# Substitutions in a nanobody against a THUMP domain

The target was the THUMP domain of a probable tRNA sulfurtransferase from Streptococcus mutans serotype c.

Target sequence: VPVAESLKQIFGIQAFSPSYKVEKSVPALEKAVQAIMVELHHEGLTFKISSKRSDHQFELDSRELNQVLGSAVFAVLPDIKAQMNHPNVNLKVEIREEAAYLSYEN

Starting nanobody, numbered sequentially along the chain: EVQLVESGGGVVQPGRSLRLSCAASGFIFRFFAMHWVRQAPGKGLEWIGNIFSSGLANYNPSLKSLVTISRDDSTNTLYLQMNSLRAEDTAIYYCARLVLGLDPYYEFSYWGKGTLVTVSS

All structures and effects on binding were computed, not measured in experiments.

1. For L56Y, D103F and Y105T, predicted binding was far lower than for the starting design, which remained the lead. In CDR3, D103 had rested against the target's M84 and Y105 had no steady partner, while L56 in CDR2 only grazed target A75. The mutant could not be placed reliably on the target, so the cause was unclear.

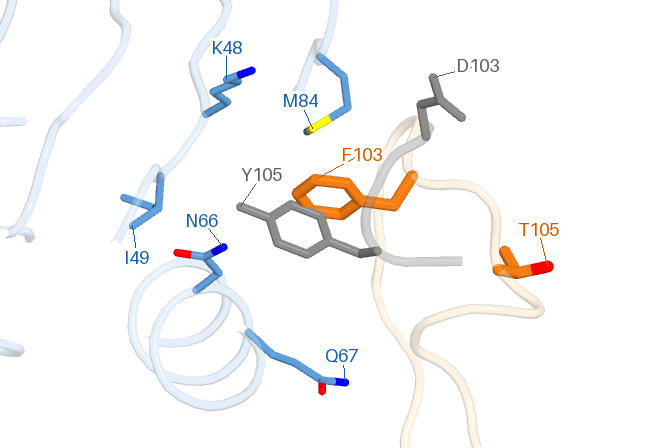
Y105T and D103F overlaid on the earlier pose near target N66, Q67 and M84, with old side chains gray, new ones orange and target residues blue. Dashes in these pictures mark polar contacts in a single prediction; the text goes by what most predictions agree on, which may be fewer bonds.

2. With F52V, Y105M and F108E applied, binding was predicted to be reduced. F52 in CDR2 had covered S71, F74 and A75 on a target helix, and F108 in CDR3 had leaned on target R63. A small valine may have left that helix poorly covered, but there was no dependable model of the complex to check this.

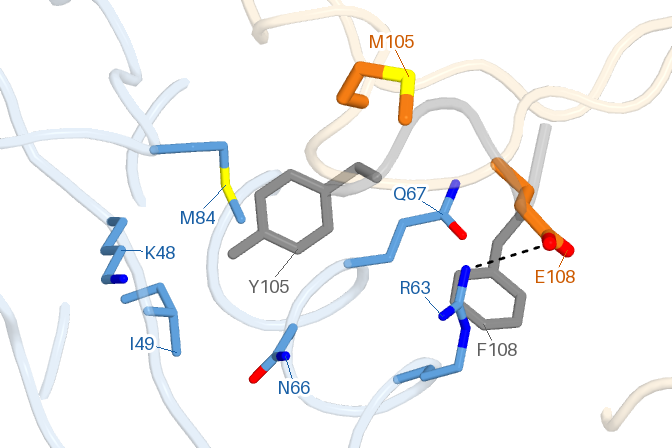
F108E and Y105M near target R63, N66, Q67 and M84.

3. A33E and L102Y, compared with the starting design, produced much tighter predicted binding. In CDR1, A33 had scarcely reached target S71, whereas the longer glutamate packed against it and formed a hydrogen bond. In CDR3, Y102 kept the leucine's contact with target A82, added F74 and M84, and hydrogen-bonded to the backbone of N66. Tyrosine plausibly suited this spot by offering a ring to the nonpolar side chains and a hydroxyl to the backbone. Nearby, binder V99 gained target S71 and F74, while binder L100 lost F74. Both substitutions were carried forward as the current lead.

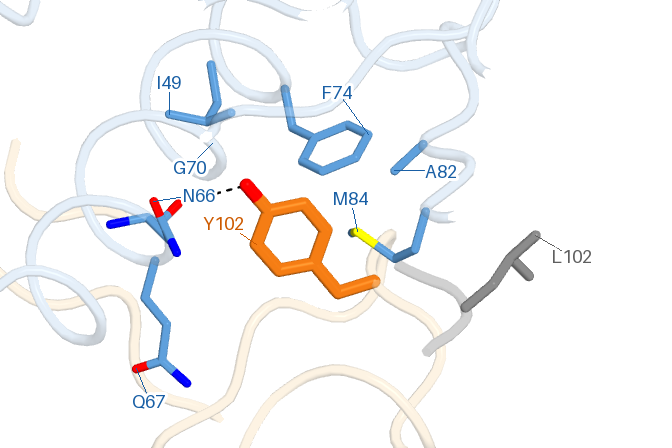
L102Y among target N66, F74, A82 and M84, with the old binder overlaid on the new pose.

4. Introduced into the current lead, F31Y and L100Q produced a gain in predicted binding, and both were kept. Y31 in CDR1 preserved the ring's packing against target V26, E59, L60 and V68 and added a hydrogen bond to E59, whose carboxylate is a natural partner for a hydroxyl. Q100 reached target F74, where the leucine had lacked a steady contact. Either change could have outweighed the loss of binder V99's contacts with target S71 and F74 and of binder Y102's bond to target N66.

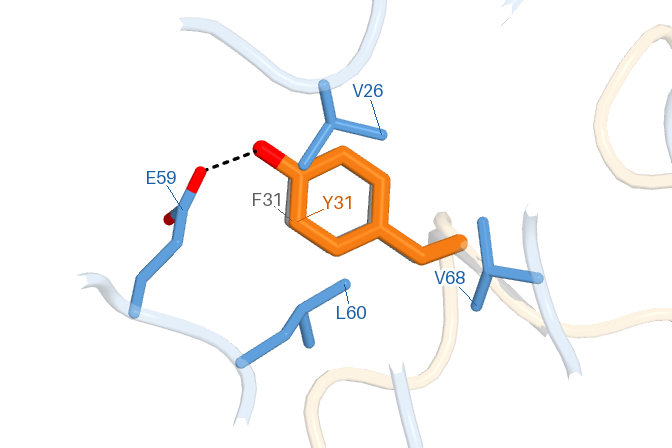
F31Y beside target V26, E59, L60 and V68.

5. Modelled binding after I28M, F32W and Q100V deteriorated sharply. The CDR1 residues kept their target partners, M28 on E59 and W32 on E64, Q67 and V68, but V100 only brushed target F74 and the nanobody shifted position. The bulkier tryptophan may have forced that shift, although it was not tested alone.

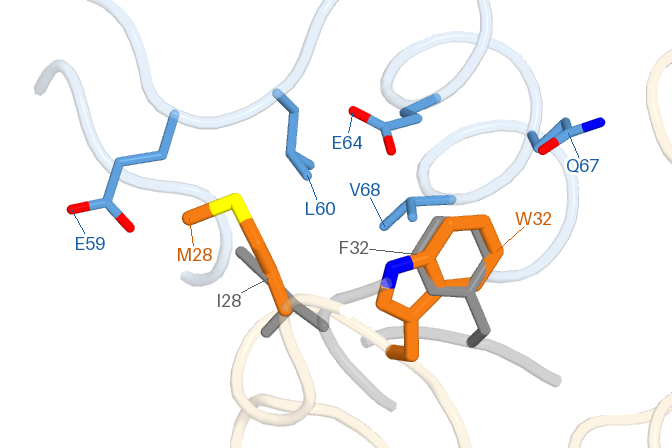
F32W and I28M against target E59, L60, E64, Q67 and V68.

6. For R97H and F108S, computed binding was far lower, and no trustworthy pose emerged. In the current lead's CDR3, R97 hydrogen-bonded to target Q67 and F108 lay against target R63. Histidine lacks arginine's reach and serine offers little packing surface, so both contacts may have suffered.

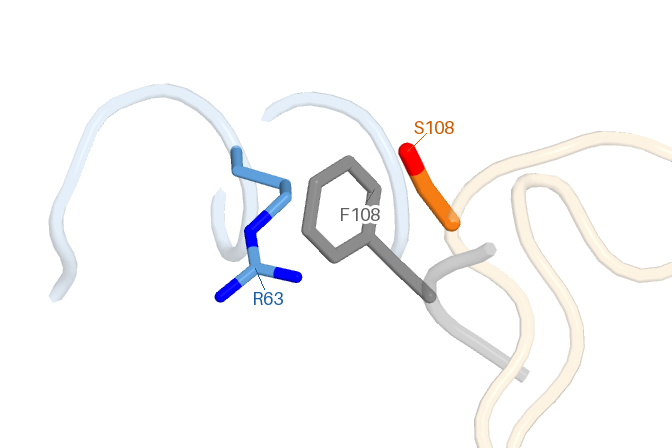
F108S beside target R63.

7. With R30D and F108I applied, binding was expected to be greatly reduced. R30 in CDR1 had only skimmed target E59, but aspartate would put a negative charge near that acid, and isoleucine removed the ring lying on target R63. Repulsion and poorer packing remained guesses, since the mutant's placement was uncertain.

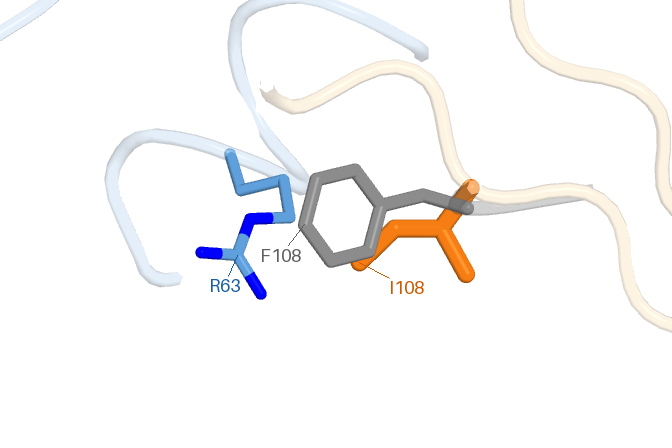
F108I near target R63, overlaid on the earlier pose.

8. S53H and Q100F, compared with the current lead, produced much looser predicted binding. In CDR2, H53 packed against target E30 and hydrogen-bonded to it, where serine had hardly made contact. F100 largely lost the glutamine's hold on target F74, although binder V99 and Y102 both gained contact with that ring. With so much apparently added, the contacts did not explain the drop.

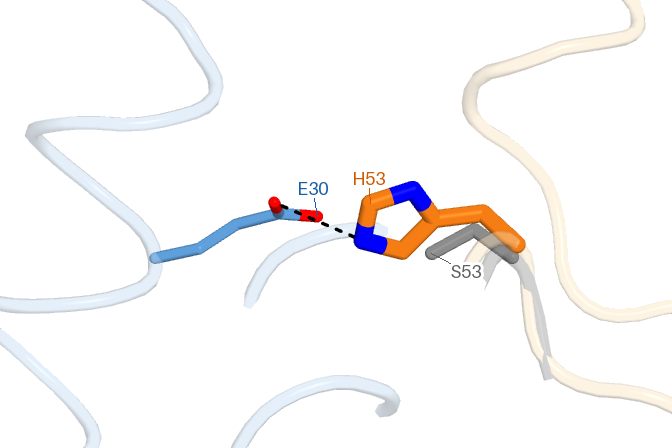
S53H beside target E30.

9. Introduced into the current lead, Y105M and F108N produced essentially no net change in predicted binding and were not kept. Position 105 had no steady target contact before or after. N108 replaced ring packing on target R63 with a hydrogen bond, suggesting that a small polar side chain could stand in for the aromatic one.

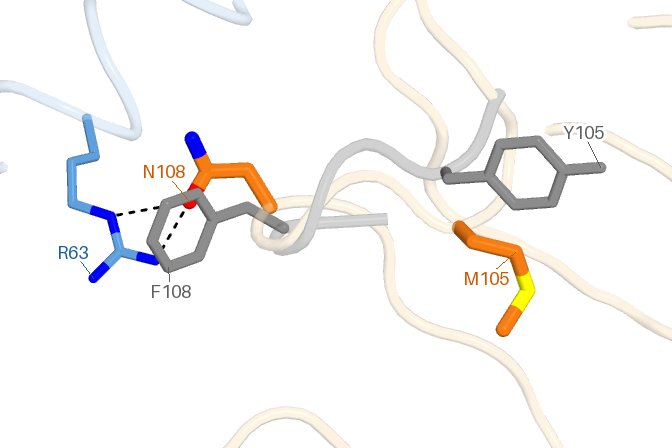
F108N and Y105M with target R63.

10. Computed binding after F52W and Q100Y deteriorated severely. W52 retained target F74 and A75 and spread onto S71, while binder E33 lost its packing there, perhaps crowded out by the larger ring. Y100 gave up the contact with target F74. Binder Y102 recovered its bond to the target's N66 backbone, apparently too little to compensate.

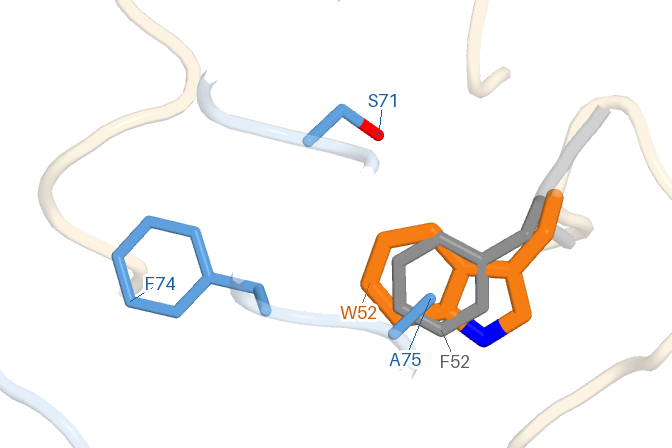
F52W against target S71, F74 and A75.

11. For F32M, Y102N and F108V, predicted binding was far lower. Each substitution removed an aromatic ring from the target surface: F32 from E64, Q67 and V68, Y102 from M84, and F108 from R63. The combined loss of packing was a likely cause, though no reliable complex was available to divide the blame.

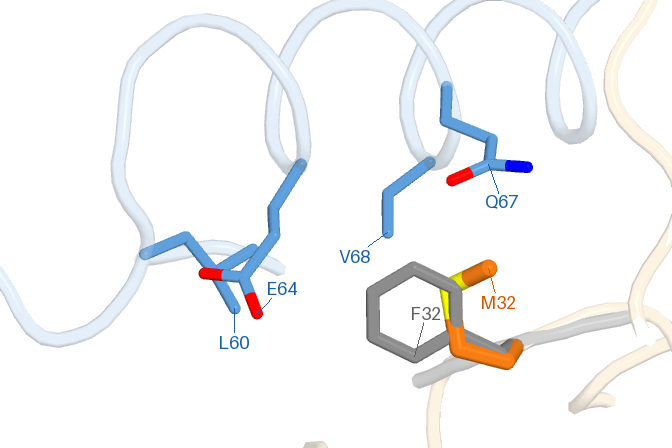
F32M overlaid on the earlier pose near target L60, E64, Q67 and V68.

12. With Q100I, Y105L and F108D applied, binding was predicted to be enhanced, and this mutant became the current lead. Where phenylalanine had simply packed against target R63, D108 met its positive charge with a salt bridge and also made a backbone hydrogen bond to target Q67. I100 kept the contact with target F74 using a nonpolar side chain, while L105 had no steady partner. Binder V99 regained target S71 and F74, and binder Y102 its bond to target N66, although binder F32 lost target Q67. The charge pair probably helped, but the glutamate in mutant 2 showed that an acid here did not guarantee a gain.

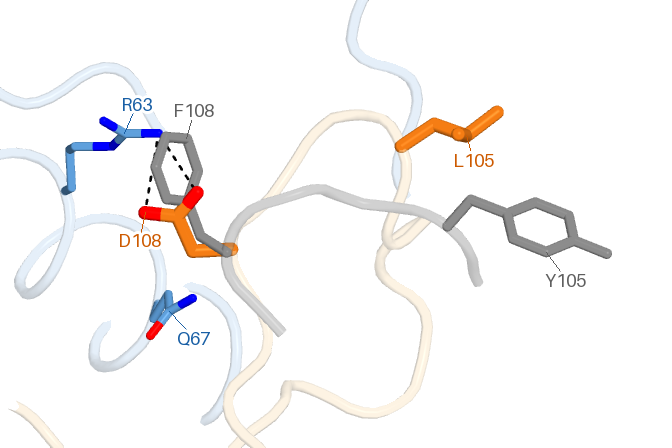
F108D and Y105L with target R63 and Q67.

13. I100Q and D108N, compared with the current lead, produced looser modelled binding. N108 still touched target R63 and kept the backbone bond to Q67, but the neutral amide could not form the salt bridge. Because asparagine and aspartate are so alike in shape, this pointed to a role for charge. However, Q100 also slipped to a marginal contact with target F74.

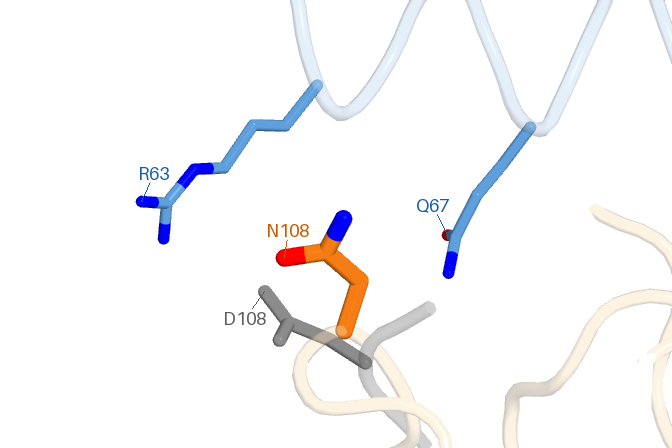
D108N beside target R63 and Q67.

14. Introduced into the current lead, V99P and Y106F produced a loss in predicted binding. V99 had lain across target Q67, S71 and F74, whereas proline only grazed Q67, and binder Y102 lost its bond to target N66. Position 106 had no steady target contact in either form, so proline's constraint on the CDR3 backbone was the likelier cause.

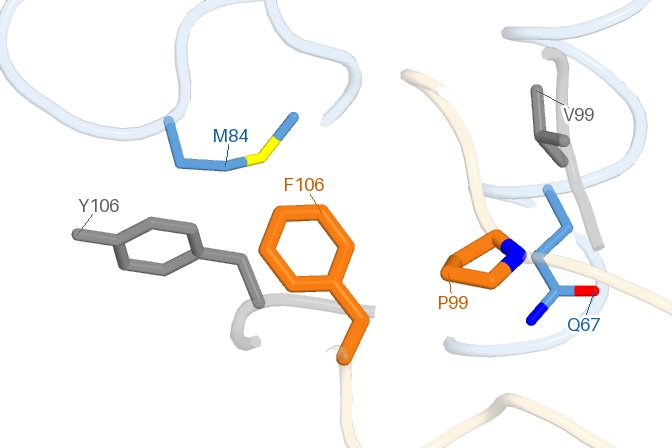
V99P and Y106F near target Q67 and M84, with the old binder overlaid on the new pose.

15. Predicted binding after I100G and D108N deteriorated. Glycine left no side chain to meet target F74, and N108 kept the backbone bond to target Q67 but lost the salt bridge to R63. As in mutant 13, the charge and the nonpolar contact went together, so their effects could not be separated.

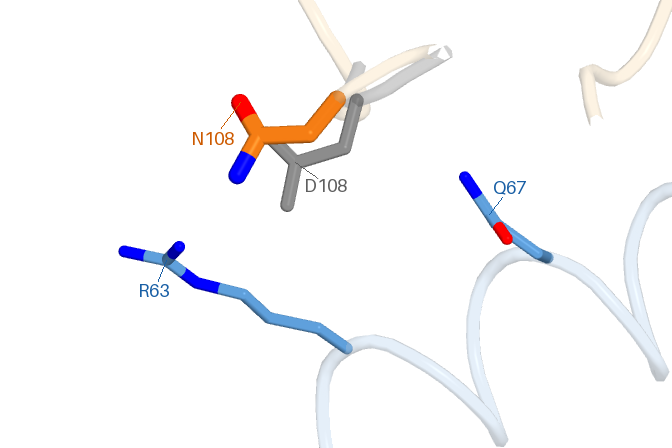
D108N with target R63 and Q67.

16. For Y102W and D108M, computed binding was far lower. W102 hydrogen-bonded to the backbone of target A82 instead of N66 and lost the tyrosine's packing on F74, A82 and M84, perhaps being too large for the same niche. M108 merely rested on target R63, with neither the salt bridge nor the bond to Q67. Binder V99 also lost target S71 and F74. A new salt bridge from binder R30 to target E59 and renewed packing of binder F32 on target Q67 did not make up the difference.

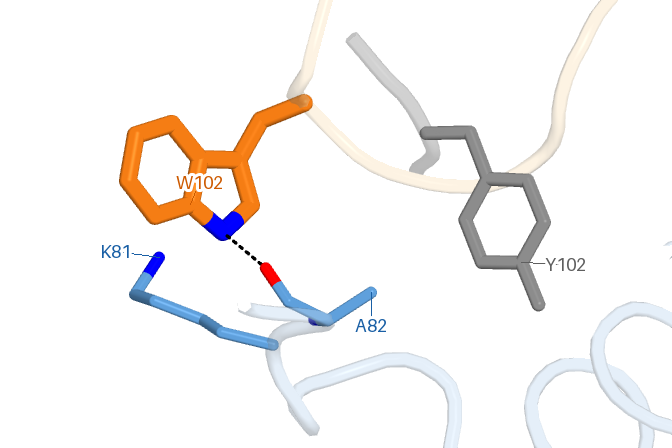
Y102W near target K81 and A82, with the old binder overlaid on the new pose.

The best design overall was mutant 12, predicted to bind far better than the start and modelled with a confident interface. It carried F31Y, A33E, L100I, L102Y, Y105L and F108D.

Final sequence: EVQLVESGGGVVQPGRSLRLSCAASGFIFRYFEMHWVRQAPGKGLEWIGNIFSSGLANYNPSLKSLVTISRDDSTNTLYLQMNSLRAEDTAIYYCARLVIGYDPLYEDSYWGKGTLVTVSS

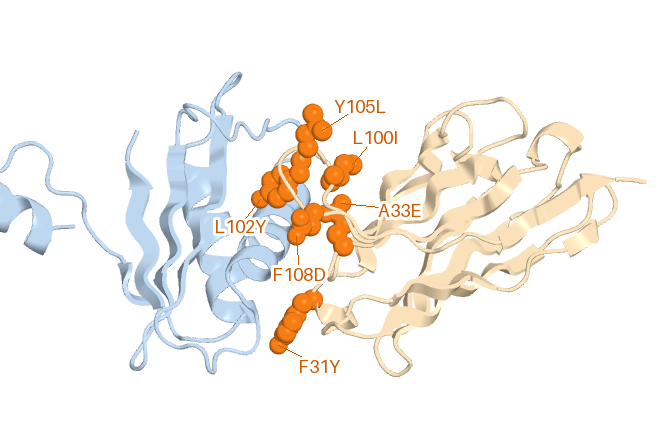
The final complex, with the target pale blue, the binder pale orange and side chains that differ from the start as orange spheres.

The predictions favored a binder that covered the target helix from R63 to A75 and reached the loops on either side. In CDR1, that meant I28 against target E59, tyrosine at 31 to pack and hydrogen-bond there, phenylalanine at 32 against target L60, E64 and V68, and glutamate at 33 to reach target S71. In CDR2, it meant phenylalanine at 52 over target F74 and A75.

In CDR3, they favored arginine at 97 for target Q67, branched nonpolar residues at 99 and 100 for target F74, tyrosine at 102 to span target N66, F74, A82 and M84, and aspartate at 108 opposite target R63. Position 105 appeared to matter little.

They disfavored mutants with tryptophan at 32, 52 or 102, proline at 99, an aromatic ring or glycine at 100, or a neutral replacement for D108. Because substitutions always came in groups, each of these preferences was an inference, and new contacts alone did not ensure better predicted binding.